A nanobody against the ribosomal silencing factor RsfS

The binder covers a surface of RsfS, from Bacillota, where strands bearing aromatic and aliphatic side chains meet a largely hydrophobic helical stretch, with charged and polar residues nearby. All structures here are computed, and whether a change helps or harms binding is likewise a prediction that no experiment has checked.

Target sequence: MDKLKTIVKVLDEKLAEDIVVIDMSIDSPICDYFVIASASNERLLLALKDHIEDACNKERYYVKNIEGRKNCKWILMDYGDIVVHLFDPEERKNYGIEKLWSDKPFVQVEDIL

Starting nanobody: ELQLVESGGGLVQAGGSLTVSCAASGRTFRYLLLGWSRQAPGKERELVAGIILGKFINYADTVKGRFTISRDNAKNTLYLQMNSLKPEDTAMYYCAAHATDDDDTSELYWGQGTQVTVSG

Modelled complex:
Amino acid sequence: MDKLKTIVKVLDEKLAEDIVVIDMSIDSPICDYFVIASASNERLLLALKDHIEDACNKERYYVKNIEGRKNCKWILMDYGDIVVHLFDPEERKNYGIEKLWSDKPFVQVEDIL
Amino acid sequence: ELQLVESGGGLVQAGGSLTVSCAASGRTFRYLLLGWSRQAPGKERELVAGIILGKFINYADTVKGRFTISRDNAKNTLYLQMNSLKPEDTAMYYCAAHATDDDDTSELYWGQGTQVTVSG
């Protein structure tokens, strides 16, 4: 299973909120996608991170770095060509990352699954 | 604790240029985001320029081509160069940092803001 589908399938199956996929490949030679999703509390965010890591490890997609695992309102998982952003909903609104990159193509989740 | 102090705001005429600075103290190890947000009267705060993981840079469409974000790591200072300023760029400009310390605890930090007013 391809890396993007592996990540998005976990997010969908574990009922992550507001899954957004941004195609970064036009403007970045080293990153193909930002994947953005939310969960309502810290415990759920950590669970999503764990499920993504477990599924990716089974497919031999190894994370390069994970940031923000404690007091987490934003967990970042750097898979090289894919960067996963797991947000608390209020923090997601405050940062506005998907709005800042809103000039990039958004990929429909249904087209990935 | 990371502290952010903006400076360099002021009054400038339309078409002019201005650089705002953000000095960081209380240093952390890693920055997930360094950026500039602005808030105009009656509007929500919006991120207009950002650097994610020190390498993914983008700008809001309304400022793209006119604004440039940069960082001087030696001085622990973030800059926003604003060219071809328009009256609609009038806002309080805030430095934003999401920073992770040695304990992998991450927090969002804001400065107090610096006012940029564009007339004419």

Residues are numbered sequentially along each chain, not by an antibody scheme. The nanobody's binding loops are CDR1, CDR2 and CDR3. Each candidate is made from, and compared with, the parent sequence, meaning the best design so far.

1. Phenylalanine 56 to isoleucine in CDR2 comes with aspartate 104 to glutamate in CDR3. Phe56 rests on target Cys31, Phe34 and Val83, while Asp104 pairs with target Arg69 and hydrogen-bonds to the backbone from Gly68 to Lys70. The candidate scores far below the parent sequence. No reliable binding pose emerges, so either lost ring packing or disturbed polar contacts could be responsible.

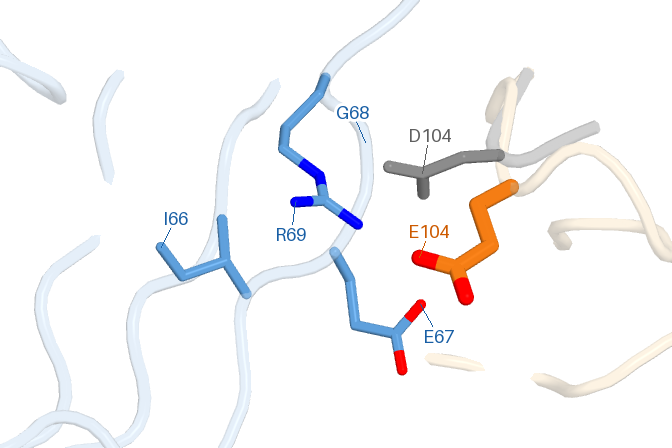
Aspartate 104 to glutamate, overlaid on the parent pose near target Glu67, Gly68 and Arg69, with the old side chain gray, the new one orange and target residues blue. Throughout, dashed lines are the polar contacts of just the one model drawn; the discussion ignores those that don't recur across predictions.

2. Asparagine 58 to valine changes a CDR2 residue that touches target Trp101 and hydrogen-bonds to target Asp103 and the Leu100 backbone. Binding is predicted to be much weaker. Valine touches only Leu100, and binder Ile52 loses some packing. Its branched, nonpolar side chain cannot replace the hydrogen bonds and may displace the loop.

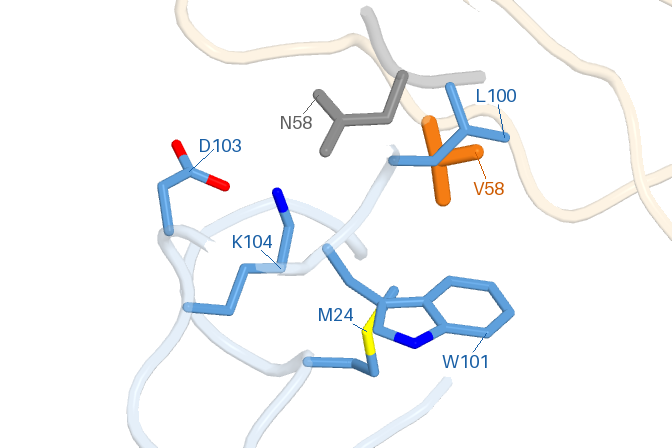
Asparagine 58 to valine, beside target Leu100, Trp101 and Asp103.

3. Leucine 53 to asparagine and phenylalanine 56 to tyrosine alter CDR2, where Leu53 meets target Leu76 and Phe56 covers target Cys31, Phe34 and Val83. The pair ranks worse. Both positions keep their partners and tyrosine adds target Ile30, but binder Ile52 loses target His85 and Ile97. Added polarity may suit this greasy patch poorly.

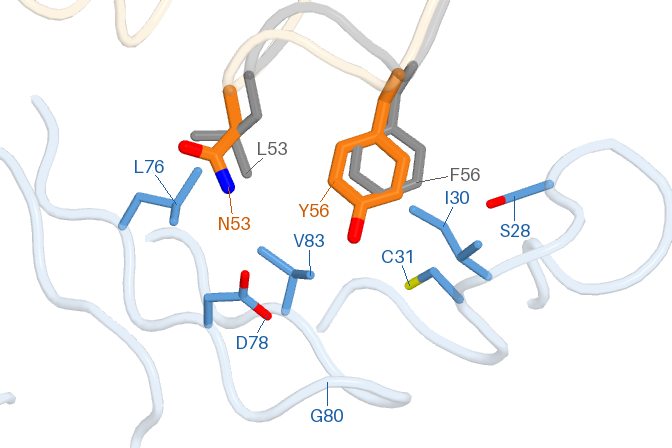
Leucine 53 to asparagine and phenylalanine 56 to tyrosine, with target Ile30, Cys31, Leu76 and Val83.

4. Glutamate 107 to threonine replaces a CDR3 residue that only grazes target Asn71. The ranking is essentially unchanged, and the mutation is not kept. Threonine finds no lasting partner, suggesting that this side chain contributes little.

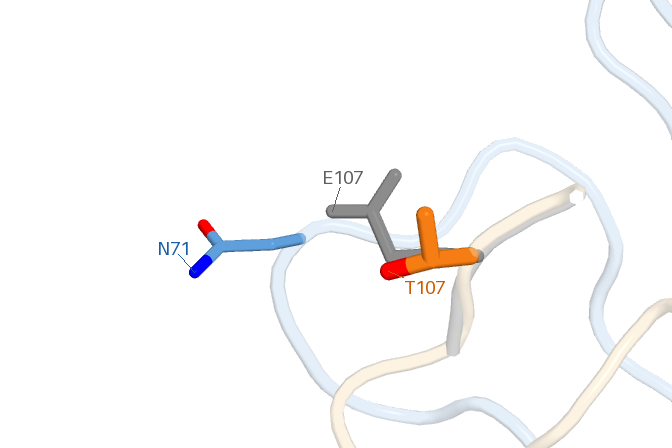
Glutamate 107 to threonine, near target Asn71.

5. This candidate combines leucine 33 to tryptophan, isoleucine 52 to leucine and aspartate 103 to glutamate, one in each loop. Leu33 contacts target Trp74 and Tyr95, Ile52 contacts target His85, Ile97 and Trp101, and binder Asp103 pairs with target Lys70. The combination is computed to be strongly unfavorable. The model cannot place the binder confidently; crowding by tryptophan is plausible, but no mutation is isolated.

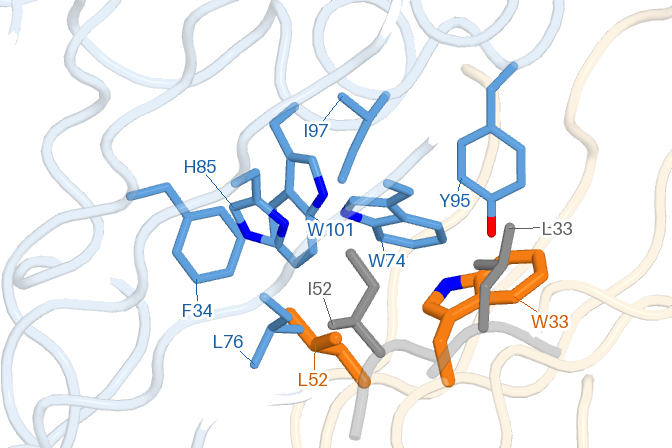
Leucine 33 to tryptophan and isoleucine 52 to leucine, among target Trp74, His85, Tyr95 and Trp101.

6. Asparagine 58 to glycine removes the side chain that meets target Leu100, Trp101 and Asp103. The candidate is predicted to bind more tightly and becomes the parent sequence. Glycine itself makes little contact, but binder Tyr59 gains a backbone-to-backbone hydrogen bond with target Leu100. In the framework, Asp61 bonds to target Ser102 and Leu47 reaches target Ile97. Removing a side chain probably lets the two backbones approach.

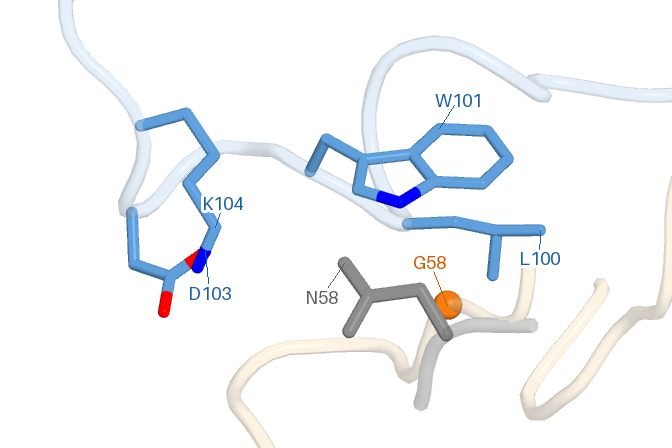
Asparagine 58 to glycine, beside target Leu100, Trp101 and Asp103.

7. Glycine 58 to tyrosine joins threonine 105 to glutamate and leucine 108 to asparagine, both in CDR3. Gly58 skims target Leu100 and Trp101, Thr105 brushes target Lys70, and Leu108 lies against target Tyr95. This candidate ranks much worse. There is no dependable pose to inspect, though a ring at 58 could obstruct the close backbone approach.

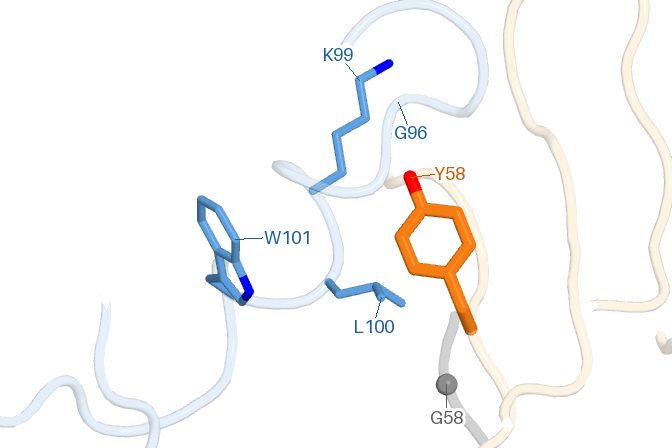
Glycine 58 to tyrosine, near target Lys99, Leu100 and Trp101.

8. Isoleucine 52 to valine shortens the residue touching target His85, Ile97 and Trp101, and threonine 105 to valine removes a hydroxyl near target Lys70. The result scores about level with the parent sequence, which stays. Val52 retains only Trp101, and Val105 remains peripheral. The contacts do not explain why the reduced packing is tolerated.

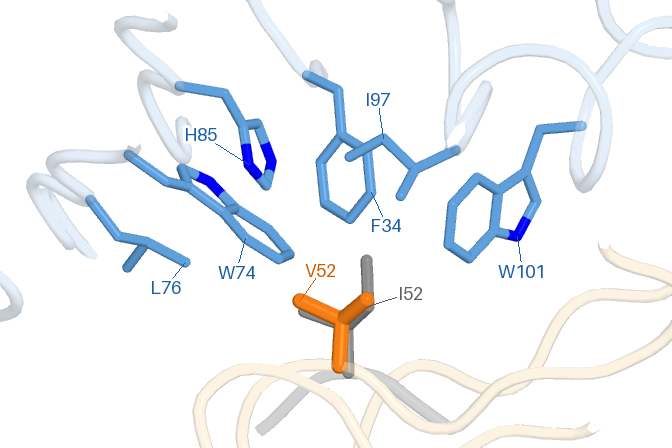
Isoleucine 52 to valine, among target His85, Ile97 and Trp101.

9. Glycine 58 to phenylalanine accompanies serine 106 to histidine in CDR3. Both old residues make only glancing contact, Gly58 with target Leu100 and Trp101, and Ser106 with target Gly68, Asn71 and Trp74. Predicted binding is far weaker. Phe58 packs against Leu100 and Trp101, and His106 hydrogen-bonds to target Glu67 and Gly68, yet binder Tyr59 loses its backbone bond. Bulk at 58 may cost more than the new contacts return.

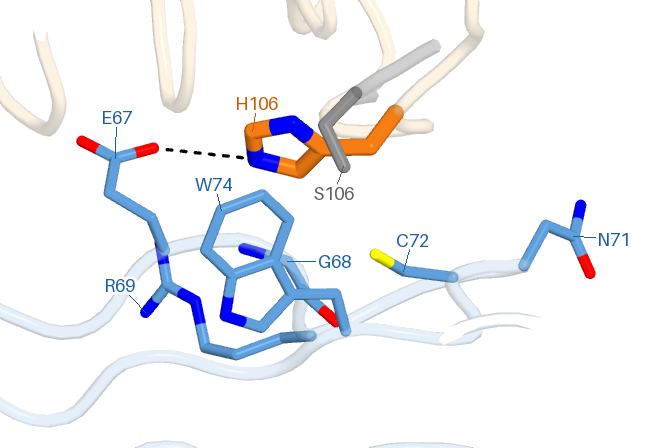
Serine 106 to histidine, with target Glu67, Gly68 and Cys72.

10. Isoleucine 57 to valine and glycine 58 to glutamate change CDR2 neighbors. The Ile57 backbone bonds to target Trp101, and Gly58 sits lightly against that residue and Leu100. The pair scores far below the parent sequence and yields no trustworthy pose. Valine retains the same backbone groups, so a charged side chain beside hydrophobic residues is the likelier cause.

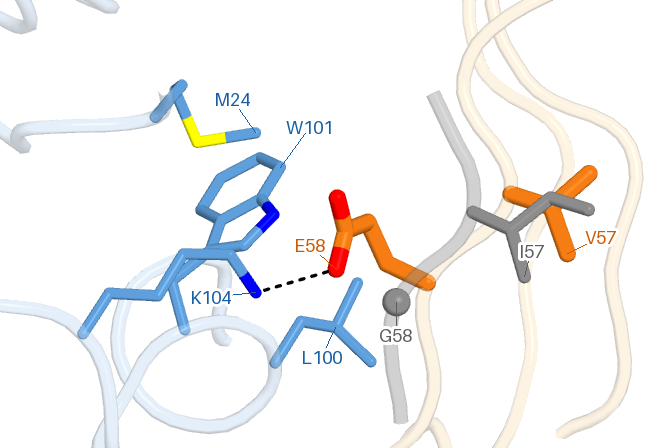
Isoleucine 57 to valine and glycine 58 to glutamate, near target Leu100 and Trp101.

11. The mutations are threonine 28 to aspartate, serine 106 to threonine and leucine 108 to serine. Thr28 in CDR1 has no stable partner, Ser106 grazes target Gly68, Asn71 and Trp74, and Leu108 leans on target Tyr95. The set is computed to be favorable, and all three are carried forward. Thr106 packs against Gly68 and bonds to its backbone, Ser108 hydrogen-bonds to target Glu91 and Tyr95, and framework Trp110 now meets Tyr95. Asp28 still lacks a partner, so the small CDR3 hydroxyl residues are the likelier contributors, though none is tested alone.

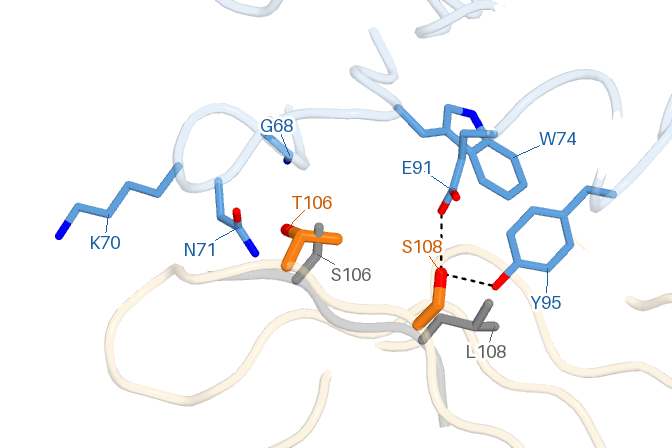
Serine 106 to threonine and leucine 108 to serine, with target Gly68, Glu91 and Tyr95.

12. Leucine 33 to phenylalanine, isoleucine 52 to tyrosine and aspartate 104 to glycine come together. Leu33 touches target Trp74 and Tyr95, and Ile52 touches target His85, Ile97 and Trp101. Asp104 pairs with target Arg69 but lies near the like-charged Glu67. The candidate ranks far worse. Phe33 keeps the same partners, Tyr52 trades His85 for Trp74, and Gly104 gives up the salt bridge. Crowding at 52 or a looser CDR3 could account for the drop.

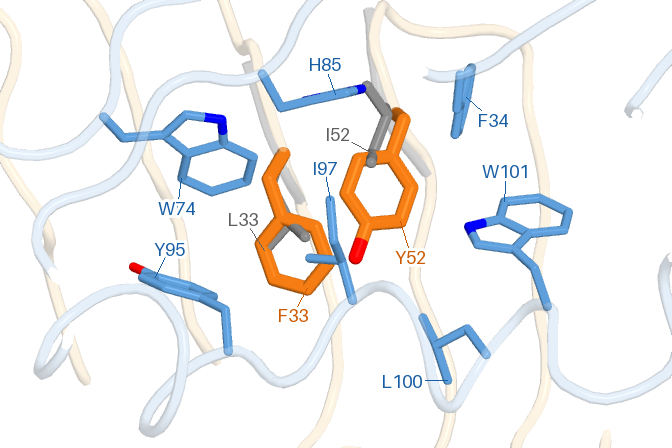
Leucine 33 to phenylalanine and isoleucine 52 to tyrosine, among target Trp74, Tyr95, Ile97 and Trp101.

13. Leucine 33 to phenylalanine is now paired with isoleucine 52 to leucine. The old residues together cover target Trp74, His85, Tyr95, Ile97 and Trp101. This pair scores above the parent sequence and both mutations are kept. Phe33 additionally reaches target Ile97 and Leu100, while Leu52 contacts target Phe34, His85 and Trp101. They appear to fill the hydrophobic surface in complementary ways. Each also occurs in a much lower-ranked candidate, 12 or 5, so the accompanying mutations matter.

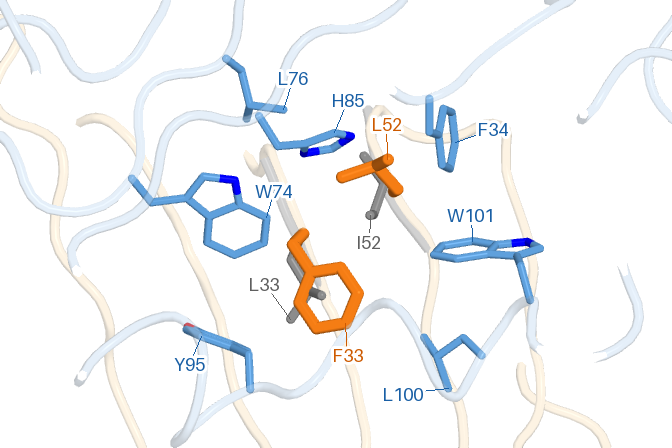
Leucine 33 to phenylalanine and isoleucine 52 to leucine, among target Phe34, Trp74, Leu100 and Trp101.

14. Arginine 30 to lysine and leucine 32 to lysine in CDR1 accompany serine 108 to lysine. Arg30 pairs with target Glu67, Leu32 touches target Glu67 and Leu76, and Ser108 bonds to target Glu91 and Tyr95. The candidate is predicted to bind much more weakly. Lys30 keeps the salt bridge, Lys32 bonds to the target Trp74 backbone and Lys108 pairs with Glu91, but binder Leu47 and Ala97 lose contacts with Tyr95. Stripping water from partly buried charges may cost more than these bonds repay.

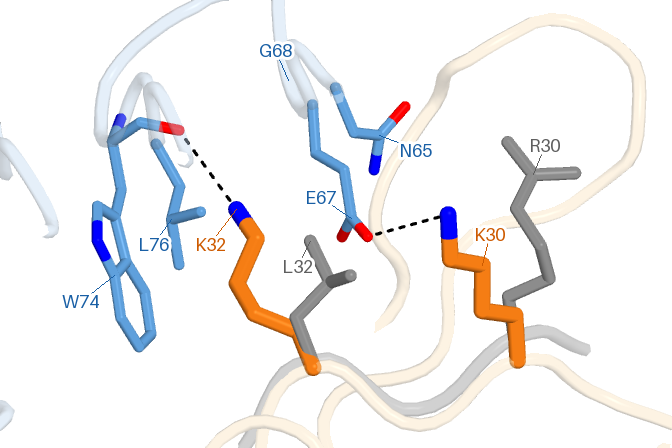
Arginine 30 to lysine and leucine 32 to lysine, near target Glu67, Trp74 and Leu76.

15. Phenylalanine 33 to tryptophan, glycine 58 to methionine and histidine 98 to tyrosine each add bulk. Phe33 spans target Trp74, Tyr95, Ile97 and Leu100, Gly58 skims target Leu100 and Trp101, and His98 in CDR3 packs against Trp74 and bonds to its backbone. The computed effect is very unfavorable. Side-chain contacts persist or grow, but binder Ile57 and Tyr59 lose their backbone hydrogen bonds, suggesting that CDR2 is wedged away.

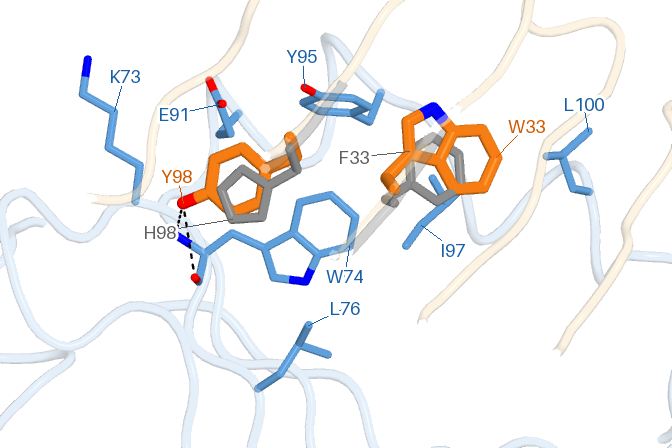
Phenylalanine 33 to tryptophan and histidine 98 to tyrosine, with target Trp74, Tyr95 and Leu100.

16. Leucine 52 to proline and leucine 53 to tyrosine alter CDR2, where Leu52 meets target Phe34, His85 and Trp101, and Leu53 meets target Val83. The pair ranks much worse. Tyr53 hydrogen-bonds to target Asn65 and Asp78, but Pro52 retains only Trp101. Proline probably leaves the surface underfilled and may distort the loop.

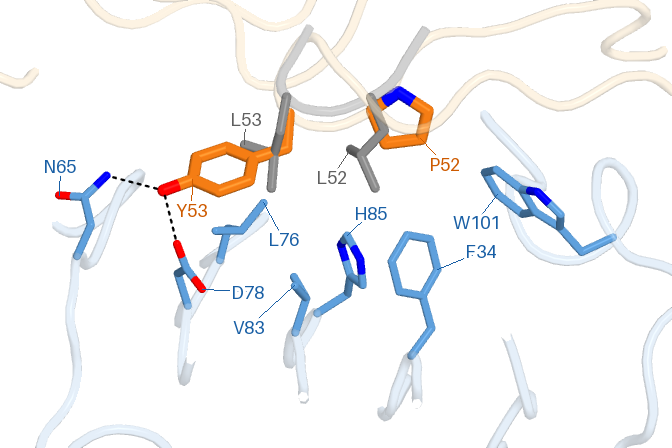
Leucine 52 to proline and leucine 53 to tyrosine, with target Asn65, Asp78, His85 and Trp101.

The best design is candidate 13, which ranks far better than the start and has a confidently modelled interface. It carries Asp28, Phe33, Leu52, Gly58, Thr106 and Ser108.

Final nanobody: ELQLVESGGGLVQAGGSLTVSCAASGRDFRYLFLGWSRQAPGKERELVAGILLGKFIGYADTVKGRFTISRDNAKNTLYLQMNSLKPEDTAMYYCAAHATDDDDTTESYWGQGTQVTVSG

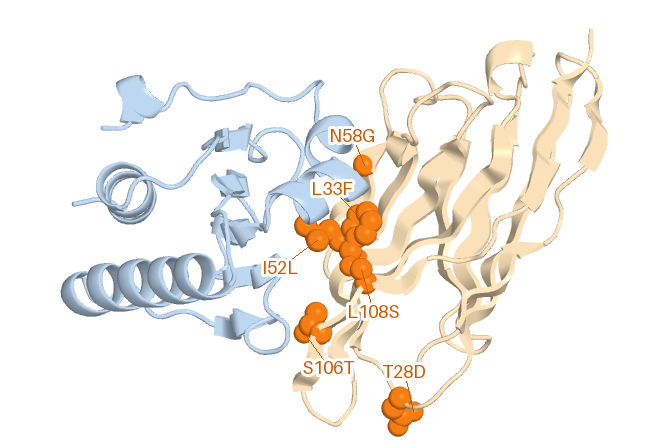
The final complex, with the target pale blue, the binder pale orange and side chains that differ from the start as orange spheres.

The predictions favor a hydrophobic center of well-matched size. Binder Phe33 and Leu52 together cover target Phe34, Trp74, His85 and the helical residues Tyr95, Ile97, Leu100 and Trp101, supported by binder Leu32, Leu47, Leu53 and Phe56. Glycine is preferred at 58, apparently because it allows neighboring backbone hydrogen bonds. In CDR3, the favored design has small hydroxyl side chains at 106 and 108, facing target Gly68, Glu91 and Tyr95. Binder Arg30 and Lys64 retain salt bridges to target Glu67 and Asp103, respectively.

The predictions disfavor every alternative to glycine tried at 58. They also disfavor combinations containing tryptophan at 33, tyrosine or proline at 52, more polar residues at 53 and 56, or lysines at 32 and 108, although those effects are not separated from their accompanying mutations. Extra side-chain contacts tend to rank poorly here when they displace central packing or backbone hydrogen bonds.